Side chains at the interface of a minibinder and an HPr-related protein

The target is an HPr-related protein of the phosphotransferase system from Lentisphaera, possibly a single domain of it, and the binder is a helical miniprotein of 74 residues. Every structure and every effect on binding described here comes from computation, not from experiment.

Target sequence: MNRQIKVTVSNEYGLHARPAAMIVRALGDFESEVLLKTDSEEANCRNILDLMSLAAACGQELDIHANGPDSEDAINKLKDLFESKFGE

Starting binder: QRSLEEFVEKFMEFLKEFVKKKGGRKFTLEDVETFLAEFEEKYGDEYEDEFREFVENLSESDIEKLVKIGNRMA

This is the structural model for those sequences.
């Protein structure tokens, strides 16, 4: 099953090491493949270096794409992380 | 869990220090091998499982991204 939503990076320092690790850890509970996409790049959400290389800044809008049997739950988990500003 | 976040934070701290020691020179593909060896020597026992899994899963594309990240720190 294929799902997609838009999120905005709202934590002050953006998608740095700690948020990237939180995303990877969160996906450990799910089977779906999940990508973050910008206008020009995409990142595998199970890959720390992919996420870090996006260099997504506060205020930046991203697309989350999830594909798999638990895609709705996986995408909702990531949505919650972005909305909670990764606890920052 | 907590250890993944700690590993990633320590890994990136060490990368920043490594890049700083280069005095503003570019972080290159050749530097990646040296950096990983130095991290393993200093922190390999502390983060043995995390580092092993990370290194075992490194692709050619991942190494290029690590170079990009390192140069962003310069």
């Amino acid at each position: 099953m294929n799902r997609q939503i838009k999120v905005t990076v709202s934590n002050e320092y953006g998608l740095h090491a700690r948020p990237a690790a939180m995303i990877v850890r969160a996906l450990g509970d799910f089977e779906s493949e999940v990508l973050l996409k910008t206008d020009s790049e995409e990142a595998n959400c199970r890959n720390i270096l992919d996420l870090m290389s996006l260099a997504a800044a506060c205020g930046q809008e991203l697309d989350i794409h999830a594909n798999g049997p638990d895609s709705e739950d996986a995408i909702n988990k990531l949505k919650d992380l972005f909305e909670s500003k990764f606890g920052e | 869990q907590r250890s993944l976040e700690e590993f990633v934070e320590k890994f990136m701290e060490f990368l920043k220090e490594f890049v700083k020691k280069k005095g503003g020179r570019k972080f290159t593909l050749e530097d990646v091998e040296t950096f990983l060896a130095e991290f393993e020597e200093k922190y390999g026992d502390e983060y043995e499982d995390e580092f092993r899994e990370f290194v075992e899963n490194l692709s050619e594309s991942d190494i290029e991204k690590l170079v990009k990240i390192g140069n962003r720190m310069a």

The binder's first helix lays Leu4, Val8 and Met12 against a surface formed by the target's Ala17, Ala21, Val24, Ile48 and Met52, while its Glu5 makes a salt bridge with the target's Arg25. Phe54 from the third helix joins Lys65, Leu66 and Ile69 from the fourth around the target's Leu49. The binder's Lys65 and Lys68 also pair with the target's Asp50 and Glu41, respectively. Each variant is made from, and compared with, the best design so far, called the template.

Is valine in place of the binder's Leu66 an upgrade? No, it is a predicted downgrade. Both side chains reach from the fourth helix to the target's Leu49, but valine is shorter and less suited to a helix. Across the interface, the binder's Leu4 loses the target's Val24 and Arg25, which suggests a shift in seating.

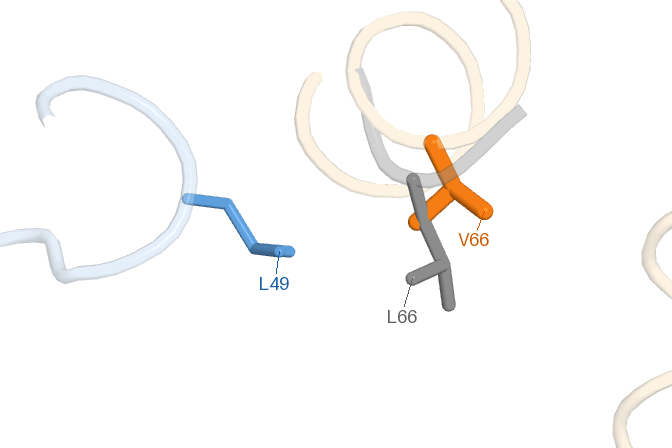
Valine in place of Leu66 beside the target's Leu49, with the old side chain gray, the new one orange and target residues blue. The close-ups each come from a single predicted structure, whose polar contacts are dashed; the description keeps to bonds found in a majority of the models.

Can you tell whether isoleucine in place of the binder's Val8 damages the interface? Yes, predicted binding suffers. Valine, on the first helix, touches the target's Ala17, Ala21 and Ile48; isoleucine loses Ala21. The spot may be too snug for an extra carbon.

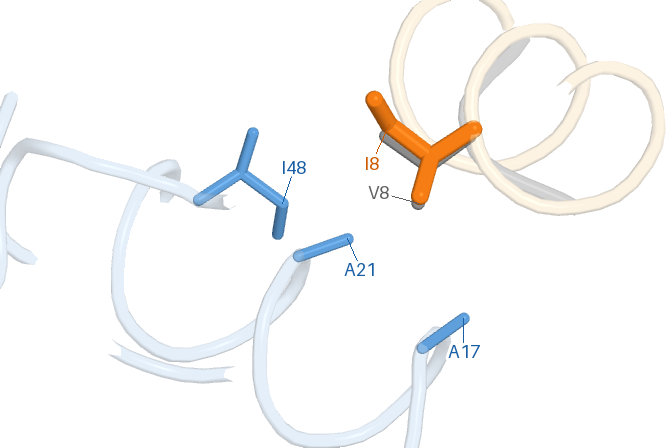
Isoleucine in place of Val8, with the target's Ala17, Ala21 and Ile48.

Does the variant with phenylalanine in place of the binder's Gln1 bind less well than the template? Yes, less well, by prediction. Glutamine, in the opening loop, makes a backbone hydrogen bond to the target's Arg25. The variant cannot be placed reliably, so contacts offer no explanation.

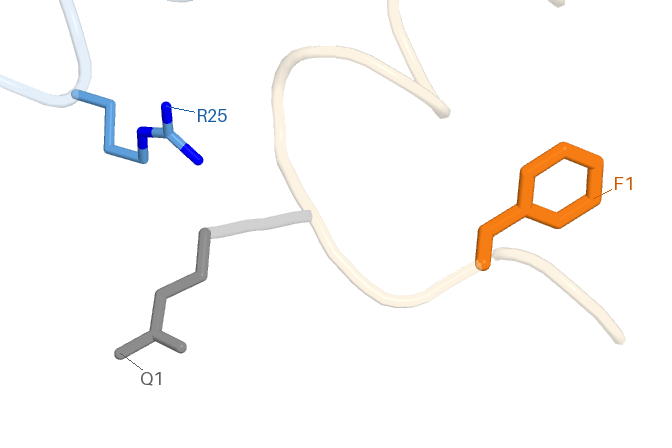
Phenylalanine in place of Gln1, laid onto the earlier design's pose, with the target's Arg25.

How should glutamine in place of the binder's Leu4 be ranked? Far below the template in predicted binding. Leucine rests against the target's Val24 and Arg25, whereas the variant's position is uncertain. A polar amide is probably a poor partner for this greasy patch.

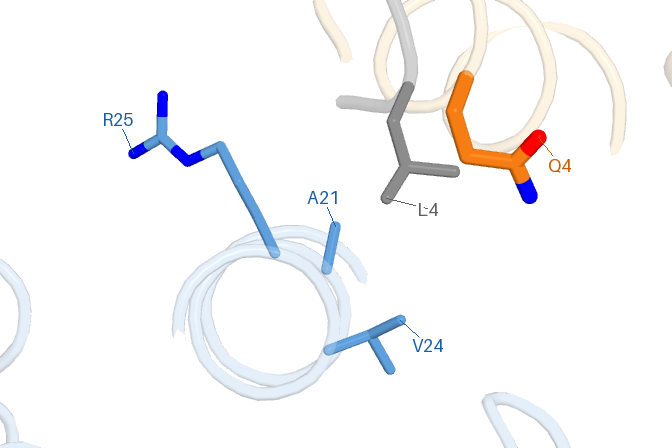
Glutamine in place of Leu4, with the target's Ala21, Val24 and Arg25.

If a variant with methionine in place of the binder's Arg72 were built, would it beat the template? Probably not; they are predicted to be about even. Arginine, on the fourth helix, hydrogen-bonds to the backbone of the target's Met52, while methionine leans on the target's Ala55. The exchange appears to balance, and arginine stays.

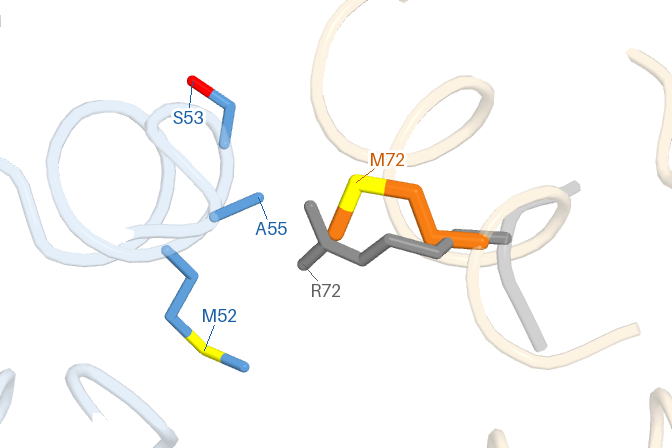
Methionine in place of Arg72, with the target's Met52, Ser53 and Ala55.

Assume tryptophan is introduced in place of the binder's Gln1. Is binding predicted to drop? Yes, it is. The backbone hydrogen bond to the target's Arg25 disappears, and the ring finds no lasting partner. Like phenylalanine, it seems to bring bulk that this loose end cannot use.

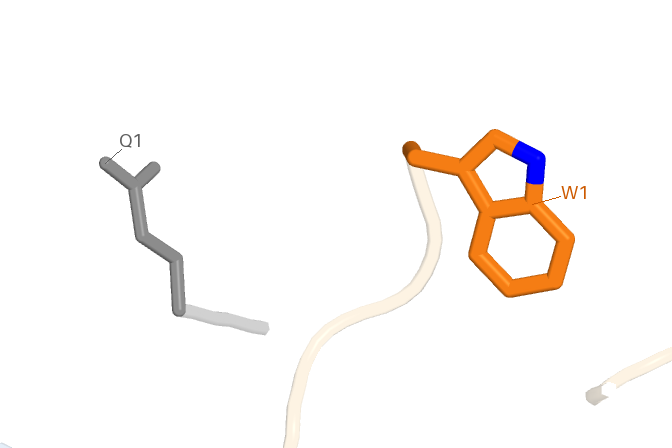
Tryptophan in place of Gln1, with the old binder laid onto the new pose and no target residue close enough to draw.

Is arginine in place of the binder's Glu9 an upgrade? No, the prediction is a downgrade. Glutamate, on the first helix, lies against the target's Arg18; arginine leaves it and only grazes the target's Ala17. Repulsion between positive charges is a plausible cause.

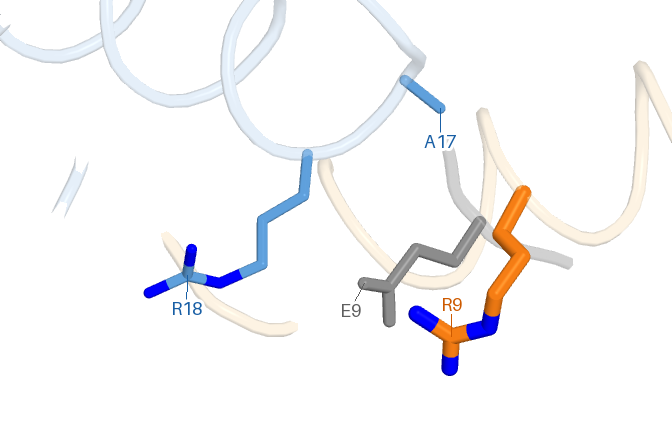
Arginine in place of Glu9, with the target's Ala17 and Arg18.

Do phenylalanine in place of the binder's Glu9 and threonine in place of its Ile69 damage the interface? Yes, predicted binding suffers badly. The pair removes an acid beside the target's Arg18 and shrinks a hydrophobic side chain covering the target's Leu49 and Met52. No dependable arrangement emerges, and either substitution could be responsible.

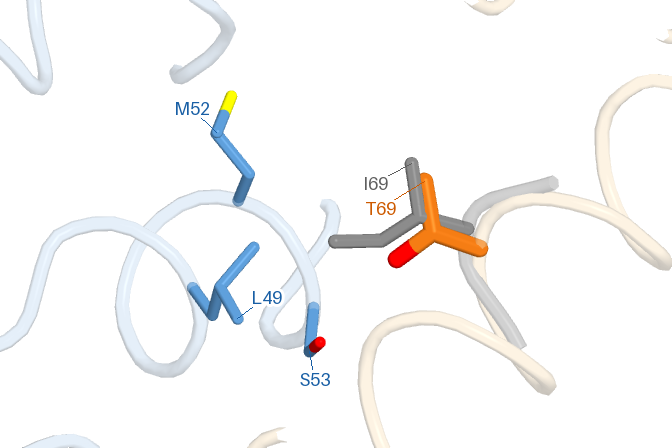
Threonine in place of Ile69, with the target's Leu49, Met52 and Ser53.

Does the variant with phenylalanine in place of the binder's Leu4 and leucine in place of its Val8 bind less well? Yes, it is predicted to. Both enlarge side chains on the same face of the first helix, opposite the target's Ala21 and Val24. Crowding is possible, but the placement is too uncertain to show it.

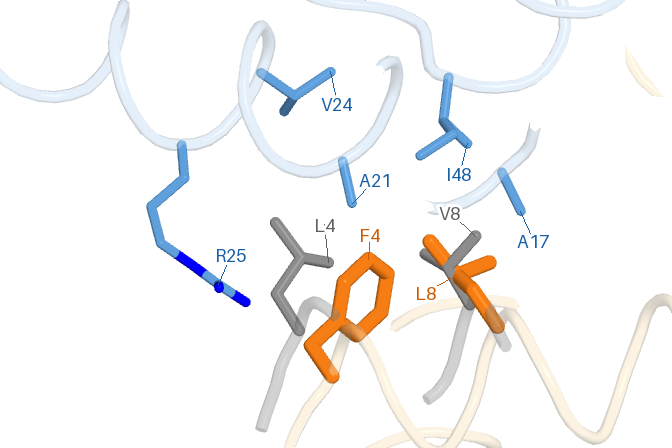
Phenylalanine in place of Leu4 and leucine in place of Val8, with the target's Ala17, Ala21, Val24, Arg25 and Ile48.

How should phenylalanine in place of the binder's Leu4, on its own, be ranked? Above the template in predicted binding, so it becomes the new template. Leucine touches the target's Val24 and Arg25, while the ring covers Ala21 and Val24, probably making fuller use of the hydrophobic surface. This implicates leucine at position 8 in the preceding loss, at least alongside the ring.

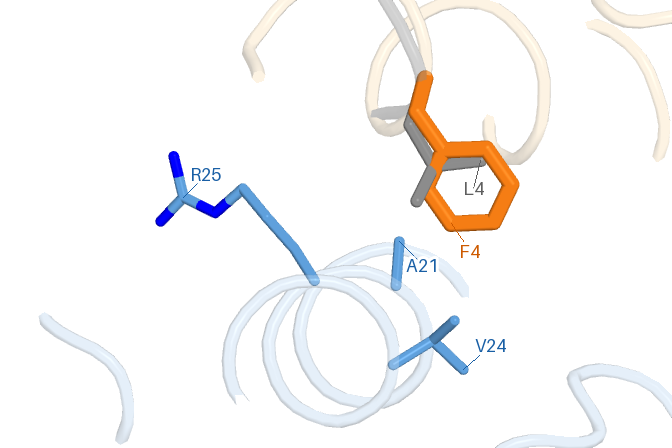
Phenylalanine in place of Leu4, with the target's Ala21, Val24 and Arg25.

Would a variant with leucine in place of the binder's Phe11 and lysine in place of its Glu64 beat the template? Most likely yes, by prediction, and both substitutions are carried forward. These positions, on the first and fourth helices, have no stable contact with the target before or after. Contacts therefore do not explain the gain, and neither substitution can be credited alone.

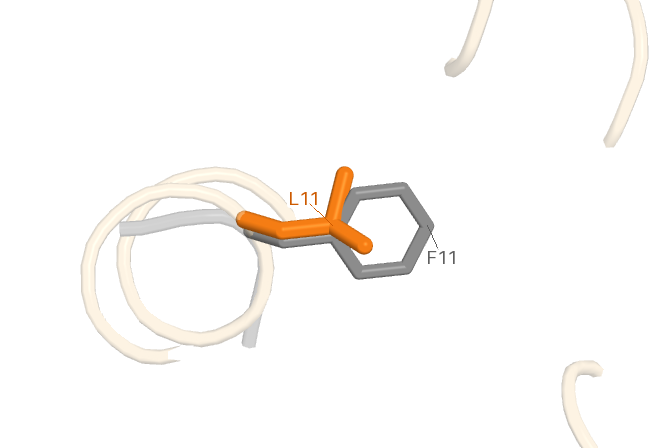
Leucine in place of Phe11, with no target residue close enough to draw.

Assume glutamine is introduced in place of the binder's Met12, and glutamate in place of its Lys65. Is binding predicted to drop? Yes, steeply. Glutamine keeps methionine's contacts with the target's Ala17 and Met52 and adds a hydrogen bond to the Ala17 backbone. Glutamate hydrogen-bonds to the target's Ser53, but turns the salt bridge with Asp50 into a meeting of like charges. That repulsion is a likely contributor, though the substitutions are not separated.

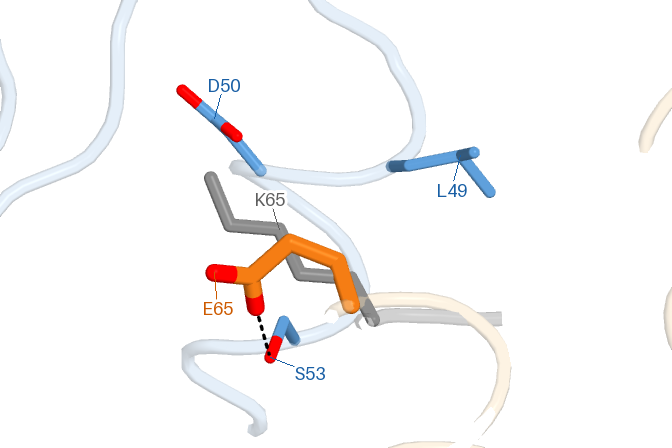
Glutamate in place of Lys65, with the target's Leu49, Asp50 and Ser53.

Is leucine in place of the binder's Lys65 an upgrade? No, it is a computed downgrade. Leucine still touches the target's Leu49 and Asp50, but gives up Ser53 and the salt bridge, and the binder's Phe4 loses the target's Ala21 and Val24. Lysine seems to suit this spot by offering both a hydrocarbon stem and a positive tip.

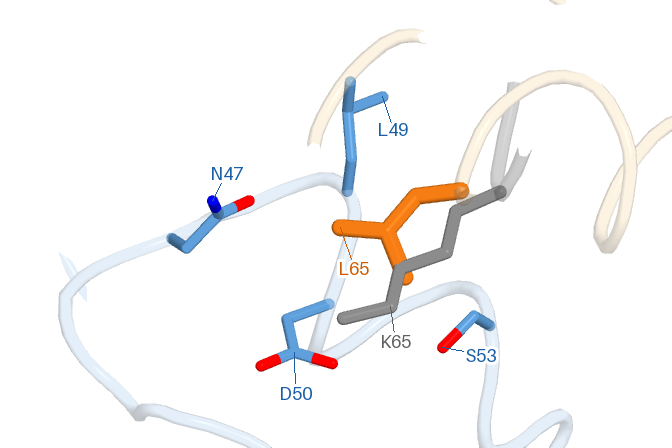
Leucine in place of Lys65, with the target's Asn47, Leu49, Asp50 and Ser53.

Can you say whether histidine in place of the binder's Phe54, with phenylalanine in place of its Leu66, damages the interface? Yes, predicted binding suffers greatly. Both original residues touch the target's Leu49. The new phenylalanine still does, but histidine merely brushes the target's Val24 and Ile48. Added polarity, added bulk or both may disturb this hydrophobic cluster.

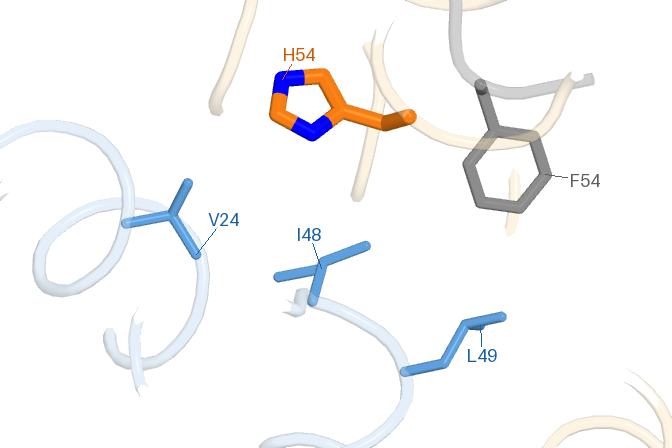
Histidine in place of Phe54, with the target's Val24, Ile48 and Leu49.

Does the variant with serine in place of the binder's Arg2 bind less well? No, it is predicted to bind better, and it becomes the template. Arginine, in the opening loop, has no persistent contact with the target, whereas serine nestles against the target's Arg25 and hydrogen-bonds to it. A small, neutral side chain can presumably approach where another positive charge cannot.

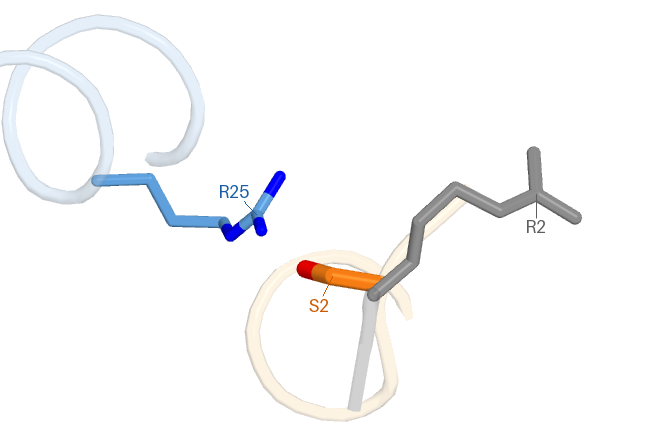
Serine in place of Arg2, with the target's Arg25.

How should methionine in place of the binder's Lys10, together with leucine in place of its Lys65, be ranked? Far below the template in predicted binding. Position 10 stays clear of the target either way. Leucine again forfeits the salt bridge to the target's Asp50, and the binder's Phe4 again loses its contacts. The drop exceeds that with leucine alone, but the template has also changed, so methionine's share is unclear.

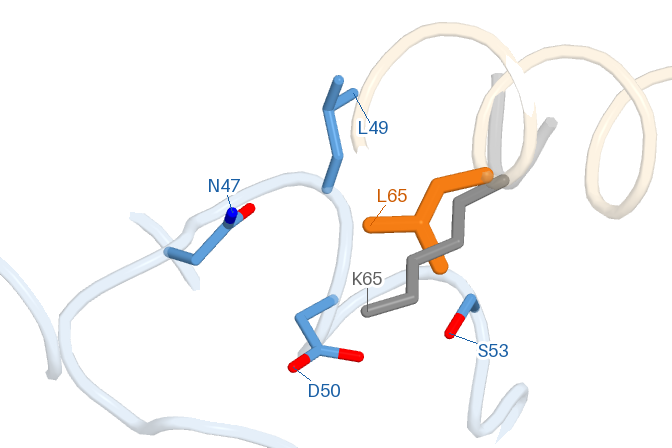
Leucine in place of Lys65, with the target's Asn47, Leu49, Asp50 and Ser53.

Would a variant with arginine in place of the binder's Lys65 and glutamate in place of its Leu66 beat the template? Probably not; it is predicted to fall far short, with no reliable placement. Arginine preserves the positive charge, but glutamate puts an acid where leucine meets the target's Leu49. Burying that charge is the likelier cost, although neither substitution is tested alone.

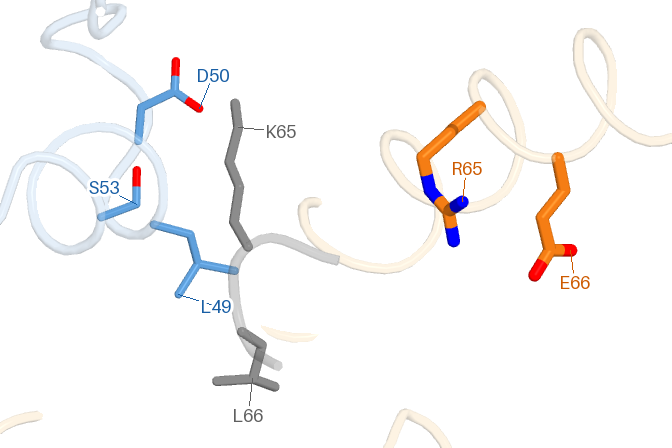
Arginine in place of Lys65 and glutamate in place of Leu66, laid onto the earlier design's pose, with the target's Leu49, Asp50 and Ser53.

Assume tyrosine is introduced in place of the binder's Val8, and glutamate in place of its Lys68. Is binding predicted to drop? Yes, sharply. Tyrosine keeps the target's Ile48 but loses Ala17 and Ala21, while glutamate confronts the target's Glu41 with a like charge where lysine makes a salt bridge. Poor fit and repulsion may both contribute.

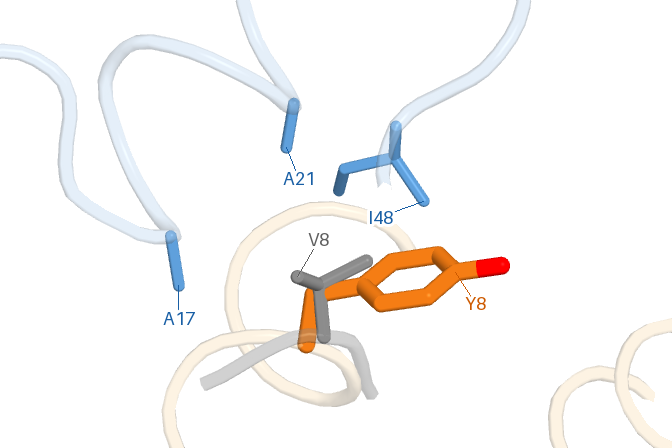
Tyrosine in place of Val8, with the target's Ala17, Ala21 and Ile48.

The best design overall carries Ser2, Phe4, Leu11 and Lys64. Its modelled interface is confident, and its predicted binding is far better than that of the starting design.

Final binder: QSSFEEFVEKLMEFLKEFVKKKGGRKFTLEDVETFLAEFEEKYGDEYEDEFREFVENLSESDIKKLVKIGNRMA

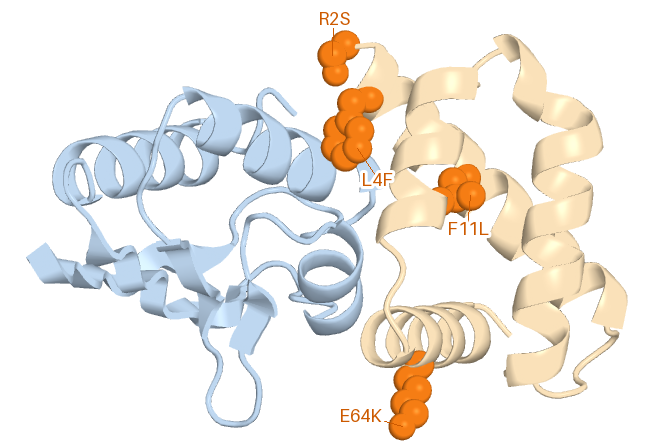
The whole final complex, with the target pale blue, the binder pale orange and the side chains that differ from the start as orange spheres.

What does this target want from a binder? The predictions favor a fitted hydrophobic center: phenylalanine at binder position 4 over the target's Ala21 and Val24, a compact valine at 8, and leucine at 66 against the target's Leu49. The binder's Met12, Phe54 and Ile69 complete that center, though they are only changed in pairs with other residues.

Around it, the predictions favor complementary polar groups: the binder's Ser2 and Glu5 at the target's Arg25, Glu9 beside its Arg18, Lys65 at its Asp50 and, less certainly, Lys68 at its Glu41. Binder position 72 accepts arginine or methionine, and Leu11 and Lys64 are favored as a pair. The things to avoid are aromatic bulk at position 1, anything larger than valine at 8, polar or charged groups in the hydrophobic center, loss of the positive charge at 65, and new like charges facing the target's charged residues.